# Mutations at the interface of a minibinder with a Stage 0 sporulation protein A homolog

The starting design is a 79-residue helical minibinder directed at a Stage 0 sporulation protein A homolog from Eubacteriales, possibly a single domain of that protein. All structures and outcomes here are computed predictions, and none is measured.

Target sequence: MIDAKYILVVEDNDKNLRLLKDFLESQGYTVQAAKSGRECLDLAAACNPGLILMDIQMPDIDGITVTNLLKKEEKTAQIPIVAITAMVMKGDKERILQSGCDGYLEKPVKFDLLLEMVQKWF

Starting design: GSEFLSPEERKYREAFIILQMQLSYLKVQAGEIPEVKPKLKELEDLLKEFEKNPNDAGILDRAEKVVDEITELMKKLAQ

Modelled complex:
Amino acid sequence: MIDAKYILVVEDNDKNLRLLKDFLESQGYTVQAAKSGRECLDLAAACNPGLILMDIQMPDIDGITVTNLLKKEEKTAQIPIVAITAMVMKGDKERILQSGCDGYLEKPVKFDLLLEMVQKWF
Amino acid sequence: GSEFLSPEERKYREAFIILQMQLSYLKVQAGEIPEVKPKLKELEDLLKEFEKNPNDAGILDRAEKVVDEITELMKKLAQ
């Protein structure tokens, strides 16, 4: 049985990743985790998640670049991507959305808003 | 924000962000539980105090303990 209804959470900070994963699982979602942009690319291509929650600021590949790569590949181009970021100057939000991200959340993540965003795109 | 945070100040800021997320998580999961409400208020007040004293690791340490206390309380109430 193919389960295309899982959420891929991309976050390099272990505590933050665990908190996001635990919350989403408590809400009934199946969740996989990626701790780097490379891992995100590999898992998205291999497992075809229904939604990606992408921390934009990662040490290996920034999330804007990862988003561009995913949107260029036919197999992953249709996956919704919601960006998560720690601090956004004026103009950064526009750049994130113009990169192909479908939604946007600021850190610290408000979990009621996270749930609304997941319900919208998943 | 300050663009020239030391490595130690960045560590405190990262911990602060995680604690703010934990507060939000706990408010959604347990915010209406009367036994939890005073501890959520304490956590919220500690984080406001940290904003005024962002190099005081003691505030962050106490906040982490309050998170642990809430978690333990929720486990006991679920039994």
């Amino acid at each position: 049985m193919i389960d295309a209804k899982y959420i891929l959470v991309v976050e390099d900070n272990d505590k933050n990743l665990r908190l996001l994963k635990d919350f989403l699982e408590s809400q009934g979602y199946t969740v996989q985790a990626a701790k780097s942009g490379r891992e995100c690319l590999d898992l998205a291509a291999a497992c075809n998640p229904g939604l990606i929650l992408m921390d934009i600021q990662m040490p290996d590949i920034d999330g804007i670049t990862v988003t561009n790569l995913l949107k260029k590949e036919e197999k992953t181009a249709q996956i919704p991507i919601v960006a998560i970021t720690a601090m956004v100057m004026k103009g950064d939000k526009e750049r994130i959305l113009q990169s192909g991200c479908d939604g946007y959340l600021e850190k610290p993540v408000k979990f009621d808003l996270l749930l609304e965003m997941v319900q919208k795109w998943f | 924000g300050s663009e020239f945070l030391s490595p130690e100040e960045r560590k405190y800021r990262e911990a602060f962000i995680i604690l703010q997320m934990q507060l939000s998580y706990l408010k959604v999961q347990a915010g209406e539980i009367p036994e939890v409400k005073p501890k959520l208020k304490e956590l919220e007040d500690l984080l406001k105090e940290f904003e005024k004293n962002p190099n005081d690791a003691g505030i962050l340490d106490r906040a982490e303990k309050v998170v642990d206390e809430i978690t333990e309380l929720m486990k006991k109430l679920a039994q």

The binder lies against the target by its helix 1. Its M21, Y25 and V28 cover a hydrophobic face formed by the target's L19, L20, F23 and F111, while its I17, Q20 and M21 meet the target's loop at P108. Binder S24 and Q29 donate or accept hydrogen bonds at the target's F111 backbone and S26, respectively.

Each step mutates the working design, meaning the best design so far, and is compared with it. Mutations always refer to the binder.

## Helix 1 and the hydrophobic face

Step 1 introduces G1S/Q29L/T71L. Binder Q29 hydrogen-bonds to the target's S26, while G1 and T71 have no lasting target contact. The set is predicted to outperform the starting design and becomes the working design.

L29 now rests against the target's L19 and D22, L71 on helix 3 reaches the target's K15, and S1 remains free. The pose also shifts: binder M21 leaves the target's N16 and F111 and gains K107, and binder Q22 forms a hydrogen bond with the target's N16. The leucines plausibly bury more nonpolar surface, although no single mutation can be credited.

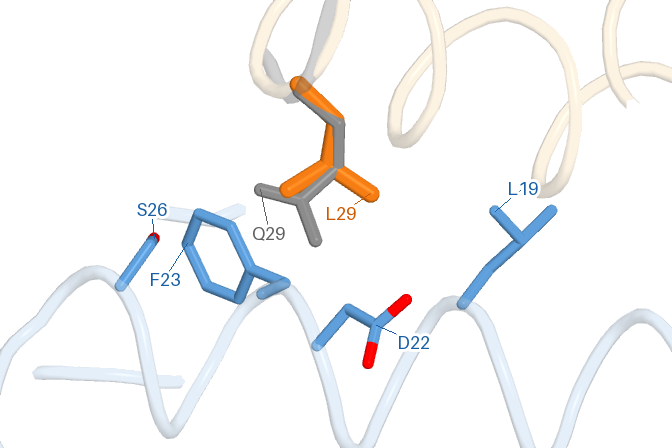
Q29L near the target's L19, D22, F23 and S26, with the old binder laid onto the new pose, the old side chain gray, the new one orange and target residues blue. Each close-up shows one of several predicted models, with close polar atoms joined by dashes; a bond that most other predictions lack is treated as absent in the text.

Step 2 makes Y25L, replacing a tyrosine that lies against the target's L19, L20 and F111. The predicted effect on binding is favorable, and the mutation is carried forward.

L25 keeps those partners and adds the target's F23, although binder M21 loses touch with the target's P108. A compact side chain with no hydroxyl to accommodate probably fits this nonpolar patch better.

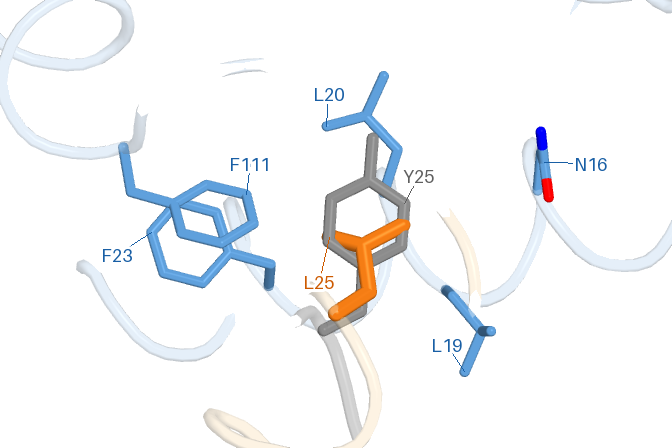
Y25L with the target's N16, L19, L20, F23 and F111.

Step 3 combines M21V/L25I. Binder M21 touches the target's K107, and L25 sits among the target's L19, L20, F23 and F111. The binder bearing this pair is predicted to engage the target far less tightly than the working design does.

The variant cannot be placed reliably on the target, so its contacts are unknown. Valine has less reach than methionine, and both new residues branch at the β-carbon, which is less favorable in a helix. This step alone cannot separate their effects.

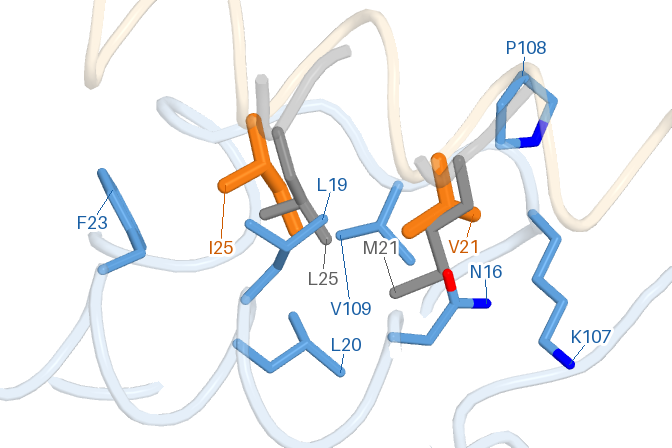
M21V/L25I with the target's L19, L20, F23, K107, P108 and V109.

Step 4 evaluates E14Y/I17V. Binder E14 has no consistent partner, and I17 lies against the target's A86 and K107. The result is a much looser predicted binder than the working design.

Y14 reaches the target's A86, V17 keeps both neighbors, and binder M21 and L71 gain contacts. These changes do not explain the decline, and they show that more contacts need not mean a better design.

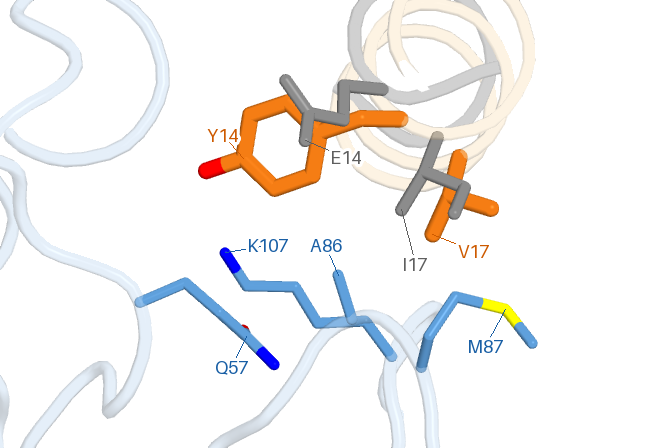
E14Y/I17V with the target's Q57, A86, M87 and K107.

Step 5 makes M21V/L25M, again replacing the methionine beside the target's K107 and the leucine on the hydrophobic face. This variant is expected to bind far less strongly.

As in step 3, no dependable pose emerges. V21 is common to both variants, which suggests that valine is poorly suited to this position, although it is never tested alone.

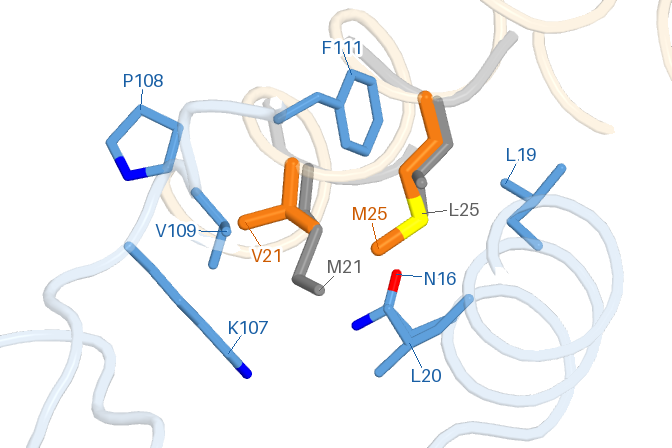
M21V/L25M with the target's L19, L20, K107, P108, V109 and F111.

Step 6 changes the same two residues, with the same initial contacts, through M21H/L25Y. The set is predicted to underperform the working design.

H21 touches the target's K107, P108 and V109 and hydrogen-bonds to the V109 backbone. Y25 keeps the leucine's partners, while binder Q22 loses the target's K15. The return to tyrosine undoes step 2 and may account for the decline, leaving the value of histidine uncertain.

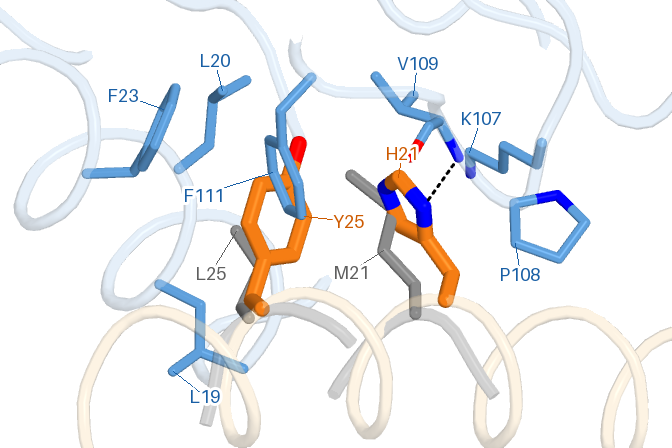
M21H/L25Y with the target's L19, L20, F23, K107, P108, V109 and F111.

## The middle of helix 1 and its neighbors

Step 7 introduces I18D/M21W. Binder I18 only grazes the target's N13 and N16, and M21 touches the target's K107. The pair is computed to be favorable for binding and joins the working design.

D18 hydrogen-bonds to both asparagines and forms a salt bridge with the target's K107, despite lying near the like charge of the target's E11. W21 spans the target's N16, L20, P108 and V109. A carboxylate appears to suit this polar site, and the broad indole can bridge the target's helix and loop. Either or both could produce the gain.

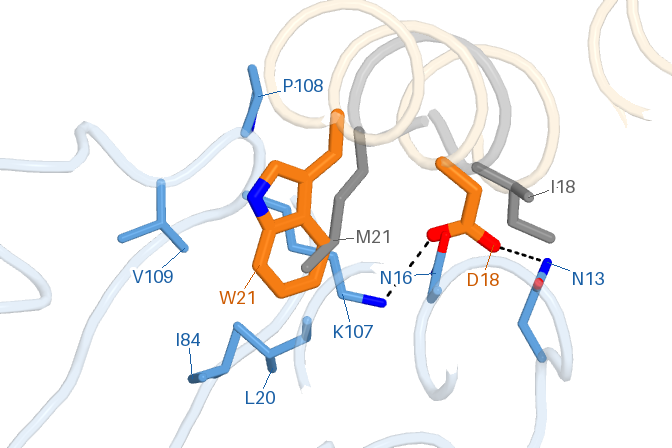
I18D/M21W with the target's N13, N16, L20, I84, K107, P108 and V109.

Step 8 makes L25Y/L29M. Binder L25 occupies the hydrophobic face, and L29 touches the target's L19 and D22. The binder bearing these mutations is modelled as engaging the target far less tightly than the working design.

Y25 retains the same neighbors, but M29 trades the target's L19 for F23, and binder V28 loses F23. The larger residue at 25 and the longer one at 29 may disturb the fit around that ring. The result agrees with the preference for leucine over tyrosine in step 2.

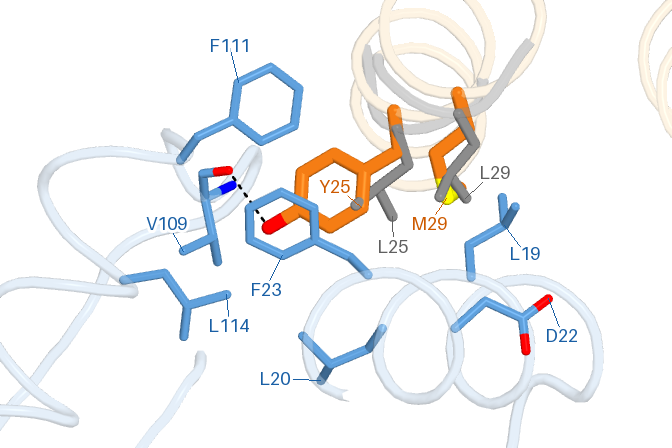
L25Y/L29M with the target's L19, L20, D22, F23, V109 and F111.

Step 9 evaluates W21M/E64K. Binder W21 bridges the target's N16, L20, P108 and V109, and E64 has a backbone hydrogen bond with the target's K15. The resulting binder is predicted to be about as tight as the working design, which stays unchanged.

M21 covers the target's L20, K107, P108 and V109, and K64 preserves the hydrogen bond. Unless the mutations offset each other, methionine is an adequate substitute for tryptophan here. That would point to D18 as an important part of the gain in step 7.

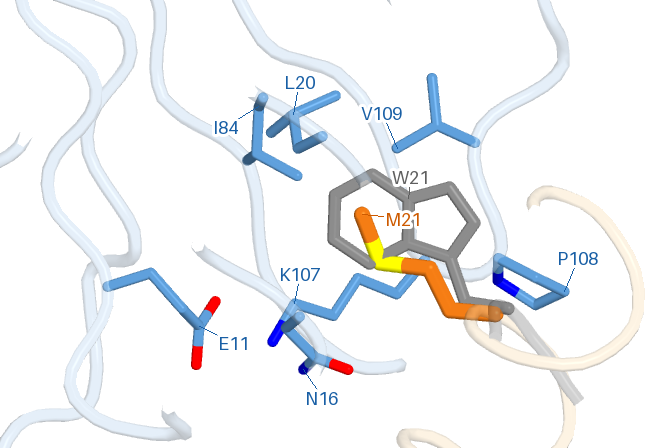
W21M with the target's N16, L20, I84, K107, P108 and V109.

Step 10 tests L25I alone, at the leucine that contacts the target's L19, L20, F23 and F111. The variant probably binds about as strongly in the model, and L25 is retained.

I25 touches only the target's L19 and F111, and binder L29 loses L19. Isoleucine is evidently tolerated despite its narrower coverage. This adds to the suspicion against V21 in step 3, although the surrounding residues have since changed.

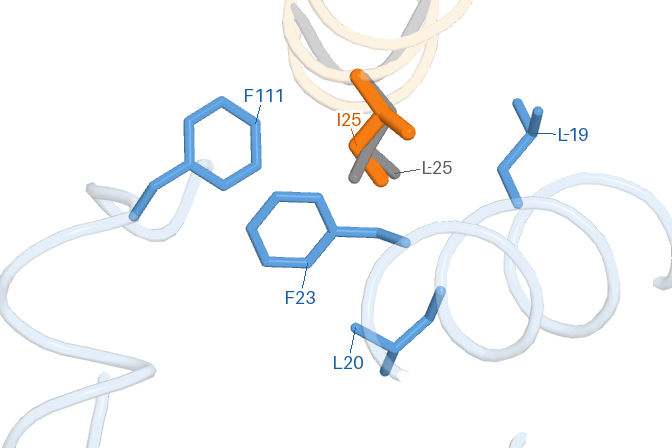
L25I with the target's L19, L20, F23 and F111.

## The N-terminal loop, helix 3 and the edges of the site

Step 11 introduces E3W/D68V. Binder E3 lies against the target's M89, and D68 forms a salt bridge with the target's K15. The set is predicted to roughly match the working design and is not adopted.

W3 finds no stable partner, and V68 merely brushes the lysine. Both original contacts appear dispensable, perhaps because an exposed interaction gains little over contact with water.

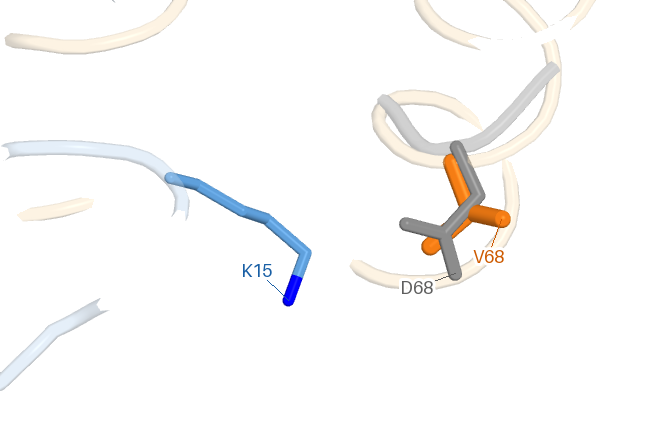
D68V with the target's K15.

Step 12 makes L71H, where the leucine lies against the target's K15 and R18. The computed effect on binding is unfavorable.

H71 keeps the target's R18 but exchanges K15 for L19. Lysine and arginine have long nonpolar stems beneath their charges, and leucine probably covers these better than a polar imidazole does.

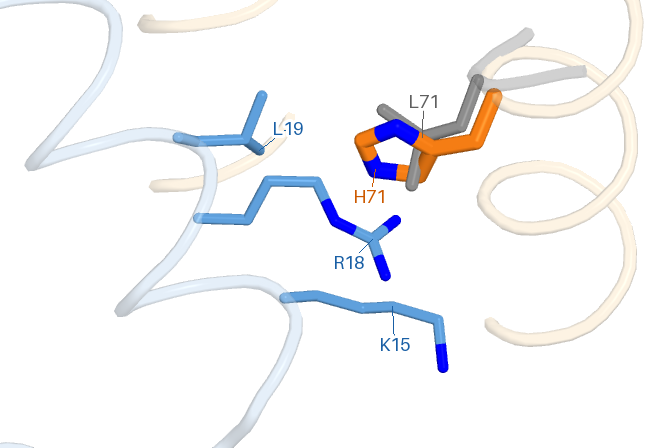
L71H with the target's K15, R18 and L19.

Step 13 combines S2I/V28F. Binder S2 makes no persistent contact, and V28 touches the target's F23 and F111. The binder bearing this pair is predicted to engage the target more tightly and becomes the working design.

I2 gains a hydrophobic contact with the target's V88. F28 has the same partners as valine but offers an aromatic ring to the target's phenylalanines. Both mutations plausibly bury more surface, at opposite ends of the interface, and their shares are unresolved.

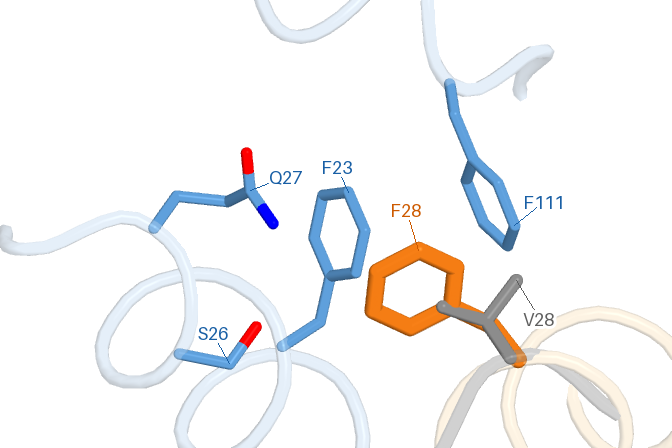
V28F with the target's F23, S26, Q27 and F111.

Step 14 evaluates E14Y/V67F. Binder E14 now rests against the target's V88, and V67 against the target's K15. The result is a looser predicted binder than the working design.

Y14 lies against the target's A86 and M87 instead, with binder R13 and I17 also reaching M87. F67 adds the target's L19, and binder E64 swaps its backbone hydrogen bond with K15 for a salt bridge. The contacts offer no clear explanation, but this is the second unfavorable pair containing Y14.

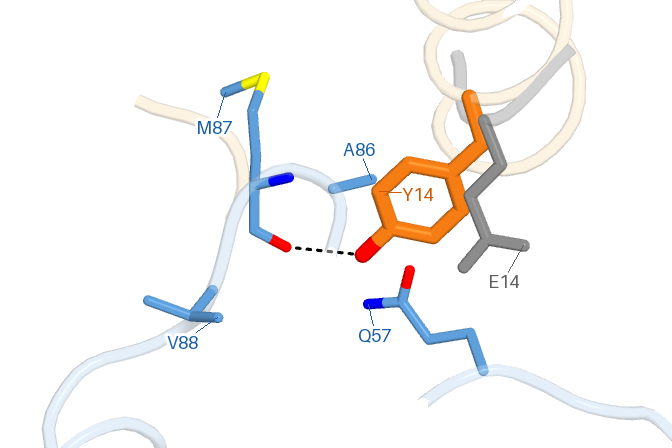
E14Y with the target's Q57, A86, M87 and V88.

Step 15 makes F28Y/L29M. Binder F28 meets the target's F23 and F111, and L29 meets the target's L19 and D22. This variant is expected to bind less strongly.

Both positions keep their partners, and Y28 adds a hydrogen bond to the target's Q27. That bond may not repay the cost of removing water from the hydroxyl. Alternatively, the cause may be M29, which also appears in step 8.

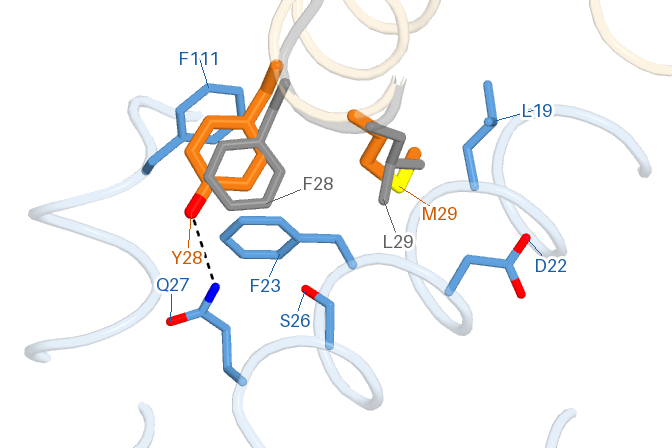
F28Y/L29M with the target's L19, D22, F23, S26, Q27 and F111.

Step 16 introduces L26N/F28W. Binder L26 touches the target's L19, and F28 touches the target's F23 and F111. The set is predicted to underperform the working design.

The mutated positions retain their neighbors, but helix 3 changes: binder E64 loses its hydrogen bond with the target's K15, and L71 moves from the target's R18 to L19. Asparagine is probably a poor partner for the target's leucine, and tryptophan may be too bulky at 28.

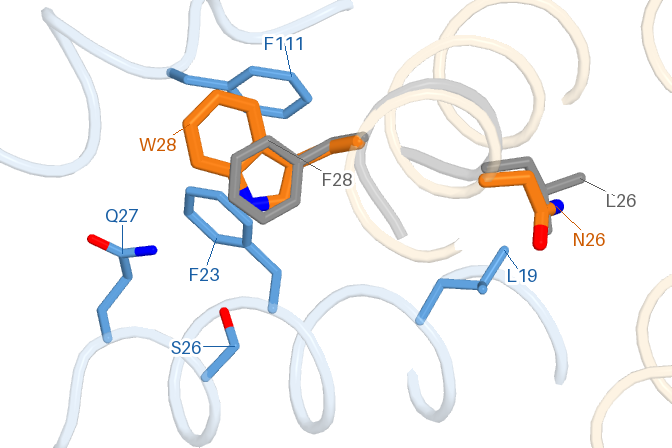
L26N/F28W with the target's L19, F23, S26, Q27 and F111.

Step 17 combines I2H/V67F. Binder I2 contacts the target's V88, and V67 the target's K15. The predicted effect on binding is strongly unfavorable.

H2 only skims the target's V88 and M89. F67 again extends to the target's L19, while binder E64 loses its hydrogen bond with K15 and L71 loses the target's R18. A weakened hydrophobic contact in the loop and crowding along helix 3 may both contribute.

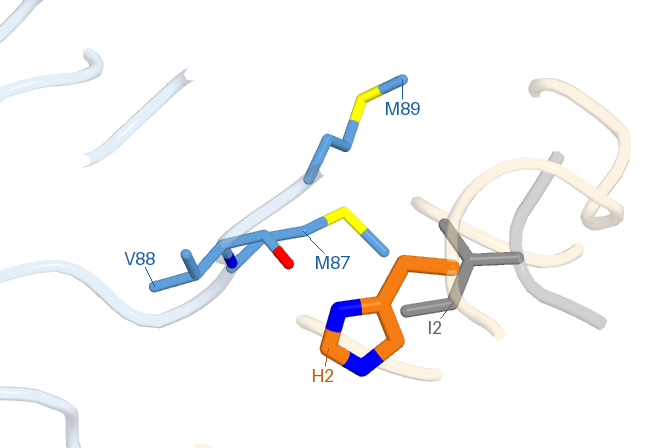
I2H with the target's M87, V88 and M89.

Step 18 makes L29M/E64Q/L71F. Binder L29 touches the target's L19 and D22, E64 has its backbone hydrogen bond with the target's K15, and L71 lies against the target's R18. The binder bearing these mutations is predicted to engage the target less tightly than the working design.

M29 trades the target's L19 for F23, Q64 loses regular contact, and F71 spreads across the target's K15, R18 and L19. The ring's wider coverage brings no net gain in this combination. M29 is again a suspect, though it is never isolated.

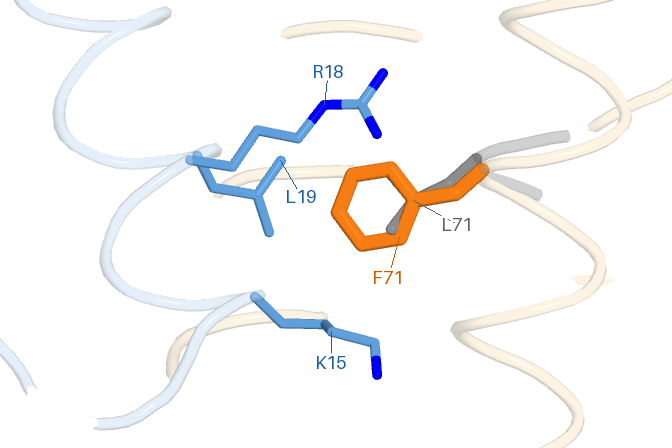
L71F with the target's K15, R18 and L19.

## Helix 1 beside the target's K107 loop

Step 19 evaluates D18Y/W21M/S24Y. Binder D18 bonds with the target's N16 and K107, W21 contacts the target's N16, L20, I84 and K107 through V109, and S24 grazes the target's F111. The result is a far looser predicted binder than the working design.

The pose shifts. Y18 lies against the target's K15 and L19 without the aspartate's polar bonds, M21 moves toward the target's L19 and F111, and Y24 meets the target's P108, V109 and K110. Binder I17 loses the target's A86 and K107. Because M21 appears tolerated in step 9, the loss of D18 or the bulk of Y24 is the likelier cause.

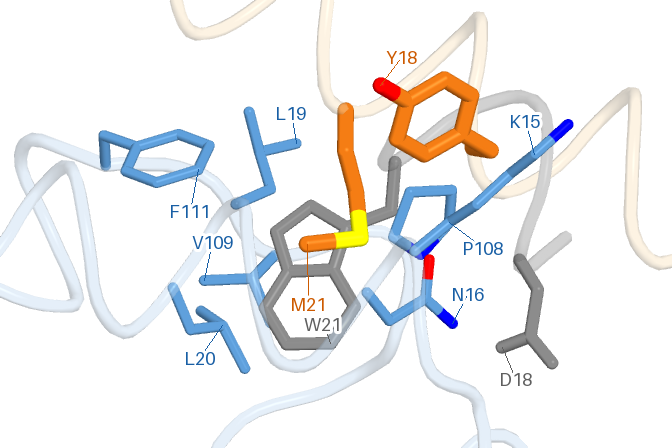
D18Y/W21M with the target's K15, N16, L19, L20, P108, V109 and F111.

## The complex and the target's preferences

The best design overall comes from step 13 and carries G1S/S2I/I18D/M21W/Y25L/V28F/Q29L/T71L. It is predicted to bind far better than the starting design, with a confidently modelled interface.

Final design: SIEFLSPEERKYREAFIDLQWQLSLLKFLAGEIPEVKPKLKELEDLLKEFEKNPNDAGILDRAEKVVDEILELMKKLAQ

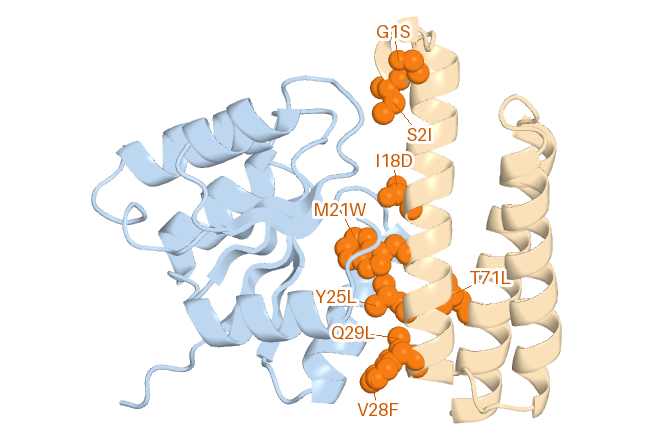
The whole final complex, with the target pale blue, the binder pale orange and side chains that differ from the start shown as orange spheres.

The predictions favor a helix that covers the target's L19, L20, F23 and F111 with well-fitted nonpolar side chains. Binder position 21 calls for a long or broad residue, tryptophan or methionine, that reaches the target's K107 to V109. Position 25 suits leucine or isoleucine, and the best design has phenylalanine at 28 and leucine at 26 and 29. Beside this core, aspartate at 18 complements the target's N16 and K107.

At the edges, the predictions favor leucine at 71 against the stems of the target's K15 and R18. They also support isoleucine at 2 near the target's V88 and at 17 near its A86. The salt bridge from binder position 68 appears optional.

The clearest substitutions to avoid are tyrosine at 25 and histidine at 71. Valine at 21, tyrosine at 14, methionine at 29 and phenylalanine at 67 recur in designs predicted to bind less well, though always with other mutations. Across the site, matching shape and polarity appears to matter more than adding bulk or contacts.